# Nanobody design against a calcineurin-like phosphoesterase domain-containing protein

The target is a calcineurin-like phosphoesterase domain-containing protein from Ignavibacteriota.

Target sequence: MRLAIISDIHSNLEALEKSLEVVAEQKVDKVVCLGDIIGYGANPNECIELVREATPHVLLGNHDEAALDLSKTEYFNPFARVAAEWTNKELTKANAEYVQGLPYTLELDGLLFVHSSPFEPDAWHYVLSVADAQFNFDYFTQATCFIGHSHVPHVFCDDGYTREFAAGKKFIINVGSVGQPRDNDWRLSLGIVDTGRWSYENIRSDYDVEKAAEKIRKAGLPKALADRLLMGR

Starting nanobody sequence: QVQLVESGGGLVQAGGSLRLSCAASGITVSDADSGWYRQAPGKERELVAGISGLRGSTYYADSVKGRFTISRDNAKNTVYLQMNSLKPEDTAVYYCAAEHIDDYGTLYWGQGTQVTVSS

In silico complex, binder last:
Amino acid sequence: MRLAIISDIHSNLEALEKSLEVVAEQKVDKVVCLGDIIGYGANPNECIELVREATPHVLLGNHDEAALDLSKTEYFNPFARVAAEWTNKELTKANAEYVQGLPYTLELDGLLFVHSSPFEPDAWHYVLSVADAQFNFDYFTQATCFIGHSHVPHVFCDDGYTREFAAGKKFIINVGSVGQPRDNDWRLSLGIVDTGRWSYENIRSDYDVEKAAEKIRKAGLPKALADRLLMGR
Amino acid sequence: QVQLVESGGGLVQAGGSLRLSCAASGITVSDADSGWYRQAPGKERELVAGISGLRGSTYYADSVKGRFTISRDNAKNTVYLQMNSLKPEDTAVYYCAAEHIDDYGTLYWGQGTQVTVSS
């Protein structure tokens, strides 16, 4: 089975459209979206509609939840909070209802999918270090768990050091962010897994990042959110 | 450990000015997204102003735009809120908050400083 995994689109329509073109070239059997479809960016409704059309396998992220329930923004940094409030006002009723129905976890083809972490998926914990990953390996039984949330792609193995996906080992894999990379590389990030060949590839592709940034400015969202896209931070 | 310590609150007459300071330790304000929030009795905590760690770009809530200015002094590792033309509805506890632009998921808060604007 060959799957494409996208995450953390963050209302970036230009990055999402390009990521789906890349996915189409990969001849995958299924597409999974790990959530954070919205937040930060200027095209929340368009991104929801395009993801819904592309796949039935979609999870809830913390920015998706916060856009529906602004009480969840209490601990957001200033710019994330402004974006969540703006997004709440922009969402159509139909799109808000769709997002409200999204699950926290998905098991598919013997793989686990979650936005943040297998431990307490609804508490939005980060998996950033080998130590974080080691803790989380105790909370799922599947051979691999795919995550997003940090916007930084990485491969963790339960042995603490292997980074190449292989049969007979247990992994947590962060696919990075389609719409807001934070590893100093502005290019969209997505994952391709092939369970028949036991291969995994993190794909980076350029997209019209200047157009995405200009839409943020024209929407009246904080300029800092446009600046971050250009820097990959 | 990260600490944010607010100061500069107090009682002021309407039309007056105050300057709030947020002294940071354990986090560098030039690498953080920082903000001032306020909470009036019986109300939710609201964002008042923000300053970005990347390029220092600013944000202001509509209710304070033109009256309040957020700034930072990187040498003193301090974020300021200059509040001019104060109104009774500005009465609240003011909180400083900061999150390192490369850190994930931890917004640090100060203890708060009371601002009271008398009519």

All structures and binding changes described here are computational predictions, not experimental observations.

## Contacts around target R233

Round 1 tests D102N in the binder's CDR3, where the aspartate forms a salt bridge with target R233. Introduce D102N and the prediction is a decline in binding, so the starting design remains the running best. The asparagine makes no lasting contact, although binder W109 now rests against target Y75. The two side chains are similar in size, which points to the lost negative charge as the likely cost.

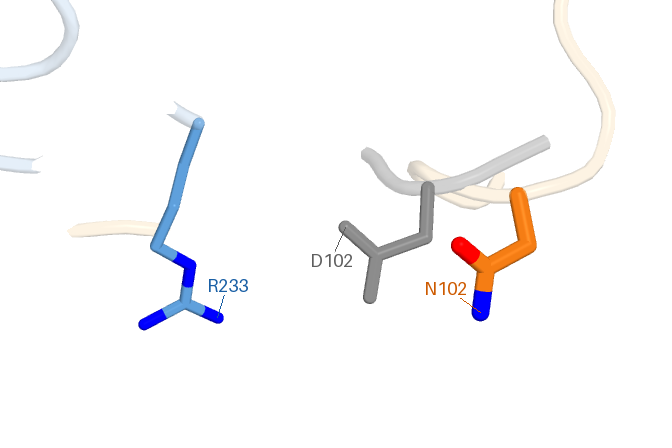
D102N beside target R233, with the old side chain in gray, the new one in orange and the target in blue. In every panel, a dashed line is a polar contact in that particular model; only those that persist from model to model count as bonds in the text.

Round 2 tests L54R in CDR2, where the leucine lies against target R228, M231 and R233. Predicted binding after L54R is much weaker, and the mutation is dropped. The variant has no reliable pose from which to read contacts. A long, positive side chain is plausibly unwelcome beside the target's arginines.

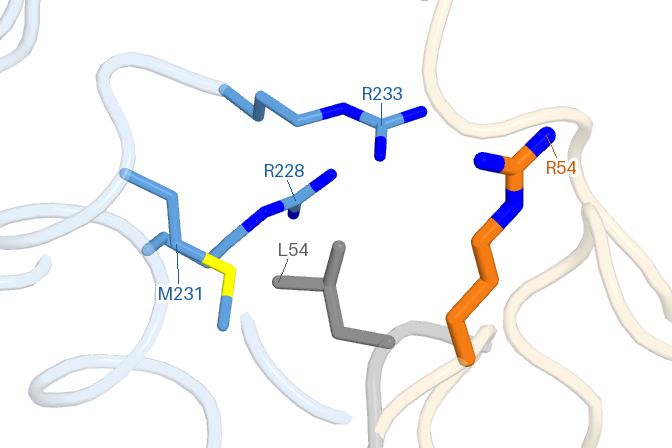
L54R laid onto the earlier design's pose, with target R228, M231 and R233.

## The target surface from Y75 to P78

Round 3 tests L107Y in CDR3, where the leucine touches target Y75 and N77. The model makes L107Y a loser for binding by a wide margin, and the leucine stays. The binder can no longer be placed with confidence, perhaps because a larger, rigid ring does not fit the leucine's space.

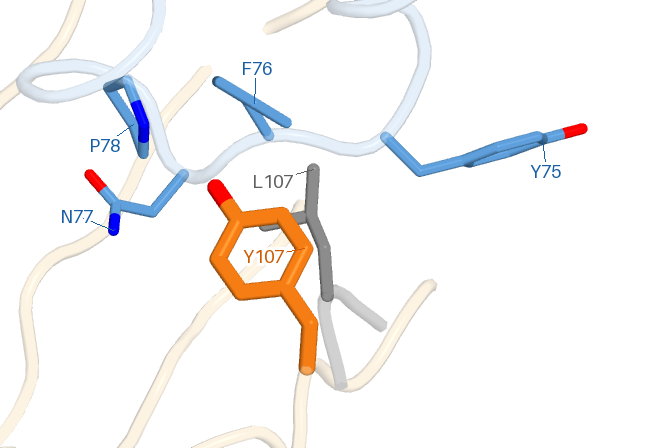
L107Y with target Y75, F76, N77 and P78.

Round 4 tests G35M in CDR1, where the glycine only grazes target P78. Modelled binding after G35M is far worse than that of the running best, so the glycine is retained. No dependable complex emerges. Glycine may serve here by leaving room for the target's proline, room that methionine would fill.

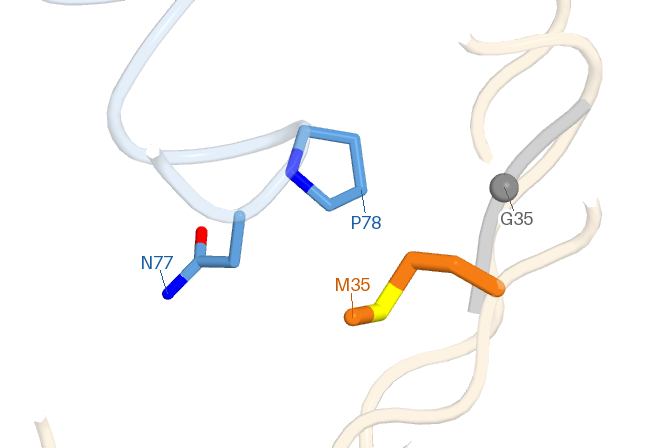
G35M with target N77 and P78.

## CDR3 at target Y126 and CDR2 at target F79

Round 5 tests Y104P in CDR3, where the tyrosine contacts target Y126, L128, S150 and R182. The predicted effect on binding is favorable, and Y104P joins the running best. Proline keeps only the contacts with target Y126 and L128, while binder S57 now touches target A224 and hydrogen-bonds to target D227. Proline restricts the backbone, so the gain may come from the loop's shape or a small shift in how the binder sits.

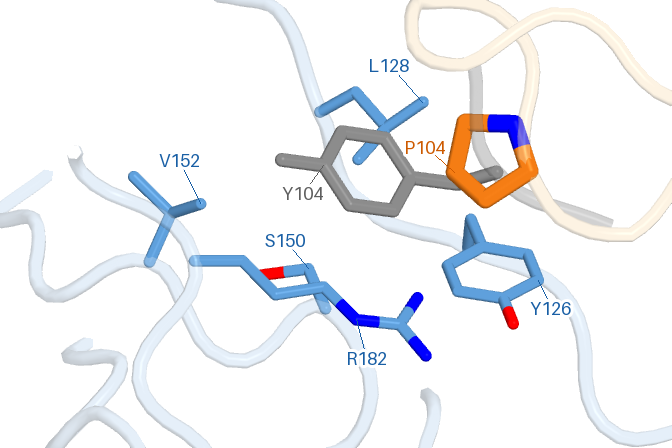
Y104P with target Y126, L128, S150, V152 and R182.

Round 6 tests G50I in CDR2, where the glycine brushes target P78 and F79. Introduce G50I and what you get is a steep decline in predicted binding, so it is discarded. The model finds no trustworthy pose. As at binder position 35, a bulky side chain probably blocks the close approach of this target helix.

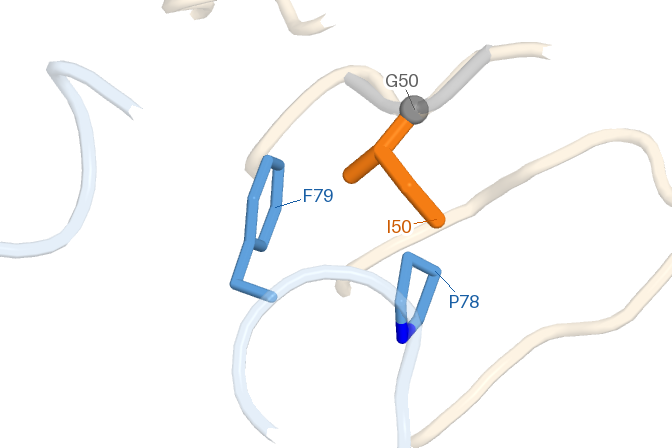
G50I laid onto the earlier design's pose, with target P78 and F79.

Round 7 tests P104G, replacing the proline that rests on target Y126 and L128. Computed binding after P104G is much weaker, and proline stays. The glycine backbone hydrogen-bonds to target Y126, and binder R45 and L107 gain contacts with target Y75 and F76, respectively, but binder Y59 leaves target P222. A more flexible CDR3 may cost more to order than the new contacts repay.

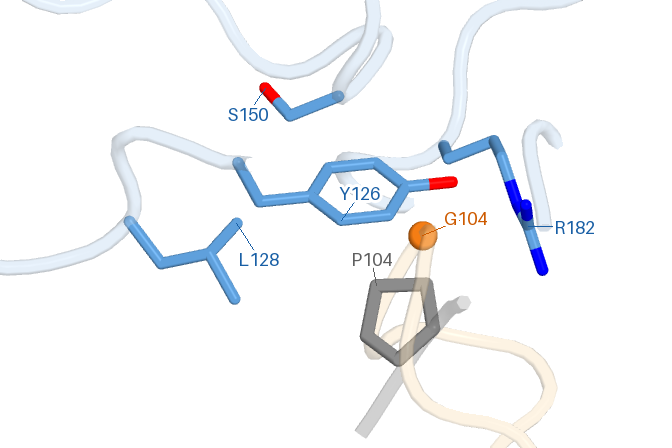
P104G with target Y126, L128, S150 and R182.

## CDR2 along the target helices, and neighboring CDR1

Round 8 tests S57G in CDR2, where the serine touches target A224 and hydrogen-bonds to target D227. S57G counts as roughly neutral for predicted binding and is not adopted. The glycine only skims target F79. Binder D102 shows a salt bridge to target R233 that the running best lacks at this stage, while binder R55 and P104 lose target D227 and L128, respectively. The serine's hydrogen bond seems dispensable, or its loss is offset.

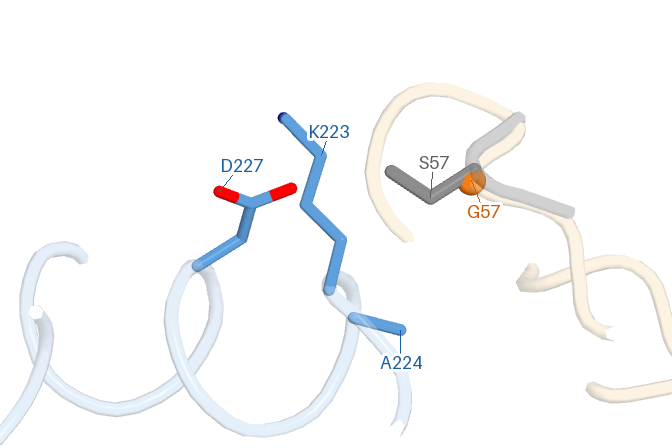
S57G with target K223, A224 and D227.

Round 9 tests I51F in CDR2, where the isoleucine has only marginal contact with target F79. Predicted binding after I51F is far worse than that of the running best, which stands. The variant yields no convincing pose. This position usually points into a nanobody's core, so a phenyl ring might distort the base of CDR2.

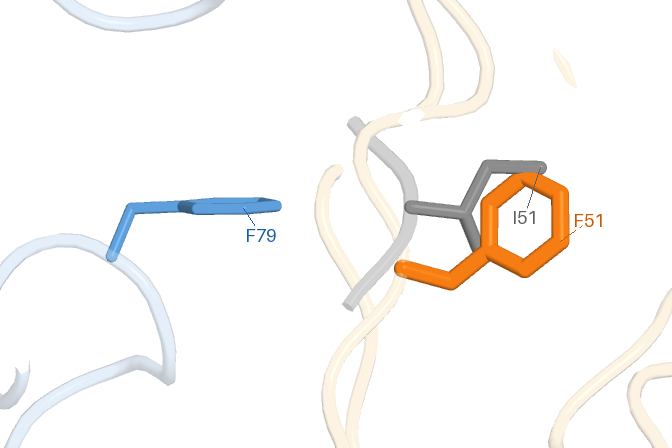
I51F with target F79.

Round 10 tests A32S in CDR1, where the alanine has no consistent contact with the target. The computed effect on binding is favorable, and A32S is carried forward with Y104P. The serine has no consistent target contact either, and binder P104 loses touch with target L128. The contacts do not explain the gain.

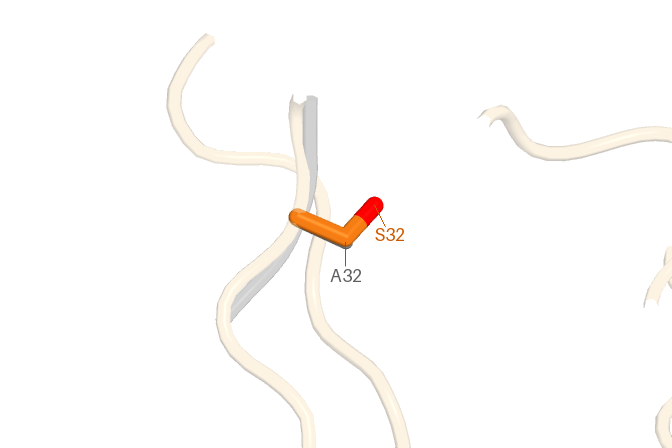
A32S, with no target residue close enough to be drawn.

Round 11 tests S57T, at a serine that in the running best hydrogen-bonds to target D227. Introduce S57T and modelled binding falls sharply, so serine is kept. Threonine preserves the hydrogen bond and also presses against target K223 and A224. Since glycine is tolerated here, the likely problem is the branched side chain, which may crowd the target helix or strain CDR2.

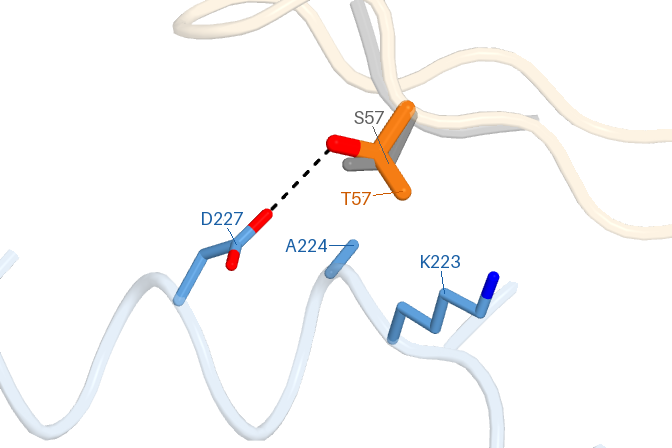
S57T with target K223, A224 and D227.

## CDR3 and CDR2 near target R182 and F79

Round 12 tests P104Y, restoring tyrosine in place of a proline that now touches only target Y126. Predicted binding after P104Y is about the same, and the running best keeps proline. The tyrosine leans on target R182 instead. Proline's advantage in round 5 therefore seems to depend on context, since it is not apparent once A32S is present. Both residues are less flexible than glycine, which may be what matters most.

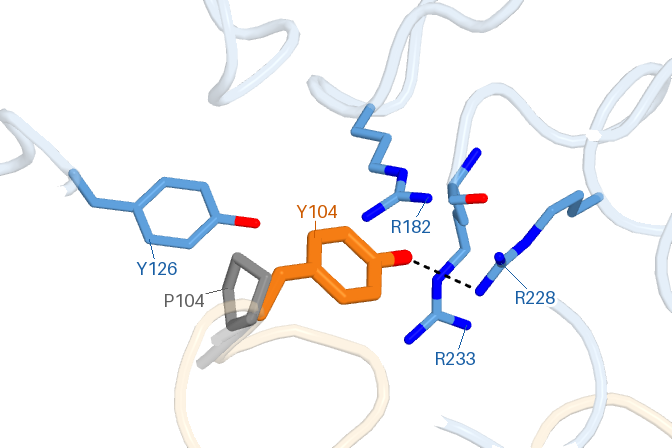
P104Y with target Y126, R182, R228 and R233.

Round 13 tests S52M in CDR2, where the serine sits against target F79. The prediction marks S52M as a heavy loser for binding, and it is set aside. Methionine reaches both target F79 and A224, but binder Y59 loses target F79, and binder I101 loses a backbone hydrogen bond to target R182. The longer side chain appears to make its contacts by displacing more useful ones.

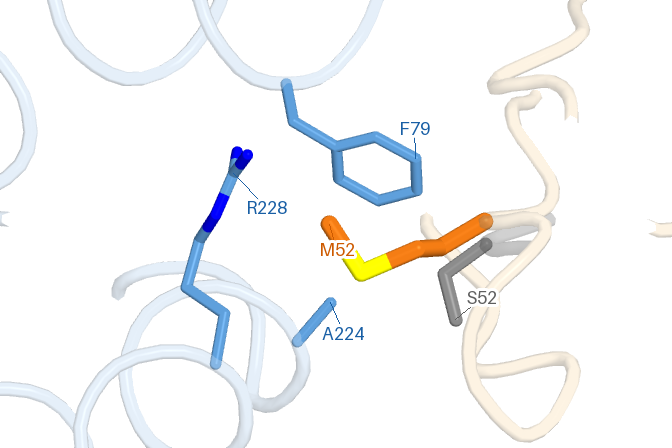
S52M with target F79, A224 and R228.

## The CDR2 tip against target D227 to R233

Round 14 tests L54G, removing the side chain that lies on target R228, M231 and R233. Expected binding after L54G is about on par with that of the running best, and leucine stays. Glycine makes no stable target contact, and the backbone hydrogen bond between binder I101 and target R182 is lost. The leucine's packing apparently adds little overall, which suggests that L54R suffers from what arginine brings more than from the loss of leucine.

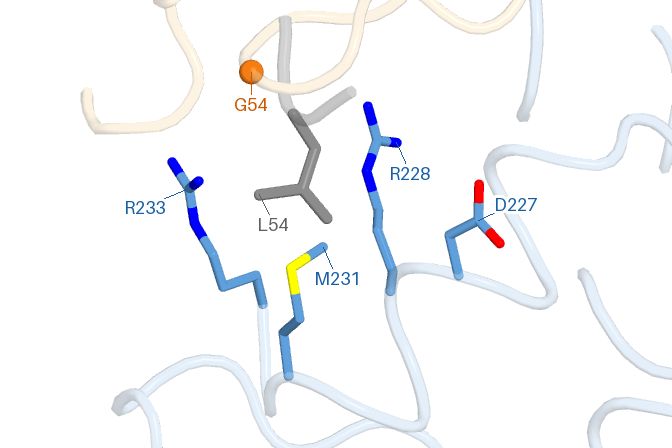
L54G with target D227, R228, M231 and R233.

Round 15 tests R55L in CDR2, where the arginine rests against target D227. The modelled effect on binding is favorable, and R55L enters the running best. Leucine keeps the contact with target D227 and adds target M231, while binder Y37 gains contact with target R81. Nonpolar packing against methionine is a likely benefit. Shedding a positive charge may also help, as in the starting design this arginine lies close to target K223.

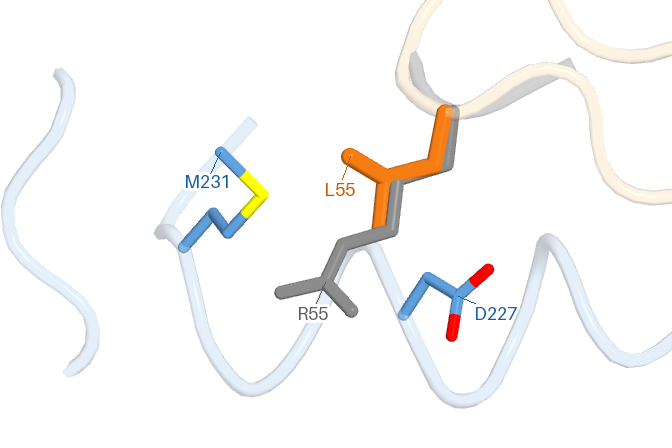
R55L with target D227 and M231.

Round 16 tests L54Y, at the leucine that still contacts target R228, M231 and R233. Introduce L54Y and the result is a large drop in predicted binding, so it is not kept. Tyrosine touches only target R233. Binder Y37 gains a hydrogen bond to the backbone of target F76, but binder D33 loses its hydrogen bond to target N77. With glycine tolerated and both arginine and tyrosine penalized, the position seems to have a size limit.

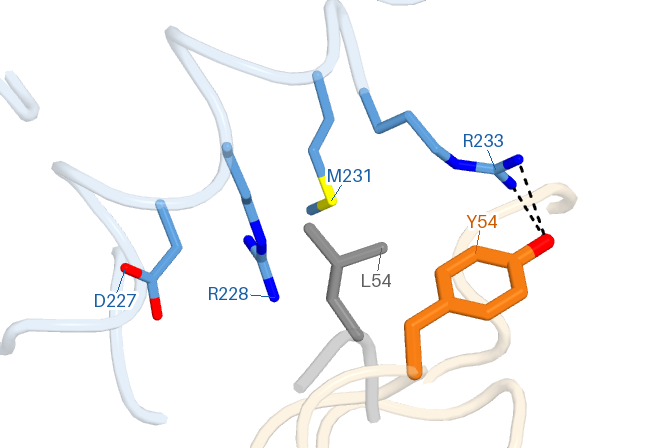
L54Y with target D227, R228, M231 and R233.

## The whole interface

The best design is A32S+R55L+Y104P. It is predicted to bind far better than the starting nanobody, and its interface is modelled with confidence.

Final sequence: QVQLVESGGGLVQAGGSLRLSCAASGITVSDSDSGWYRQAPGKERELVAGISGLLGSTYYADSVKGRFTISRDNAKNTVYLQMNSLKPEDTAVYYCAAEHIDDPGTLYWGQGTQVTVSS

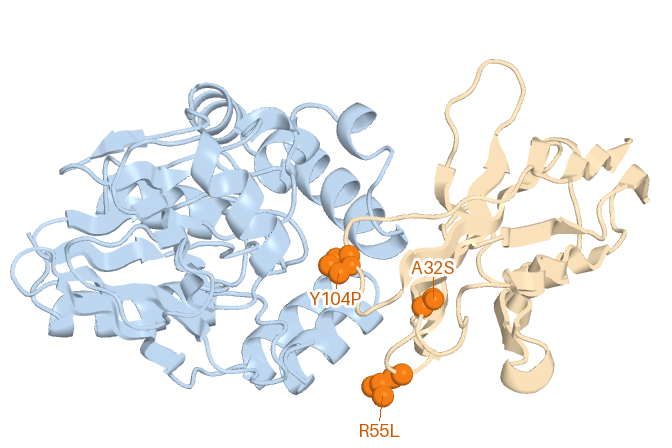
The final complex, with the target in pale blue, the binder in pale orange and the side chains changed by A32S+R55L+Y104P as orange spheres.

The predictions favor a binder that fits closely around target N77, P78 and F79. Binder D33 and E99 hydrogen-bond to target N77, binder Y37 and L47 cover target P78, and binder Y59 spans target F79, V82 and P222. Binder R45 adds a backbone hydrogen bond to target R81. None of these binder residues is mutated in any round, so their importance is inferred from the structure alone. Around them, the predictions favor small residues, with glycine at binder positions 35 and 50 and serine at 52. Binder I51 and L107 both fare better than the aromatic replacements tried.

Along target K223 to R233, the predictions favor leucine over arginine at binder position 55, leucine or glycine at 54, serine or glycine at 57, and a negative charge at 102 facing target R233. Binder position 104 suits proline, or tyrosine when A32S is present, and serine is preferred to alanine at 32 for reasons that remain unclear.

The predicted liabilities are added bulk near target P78 and F79, arginine at the CDR2 tip, tyrosine at binder position 54, branching at 57 and glycine at 104. Extra contacts alone are a poor guide, since S57T and S52M each touch more of the target at the mutated position and are still predicted to bind much more weakly.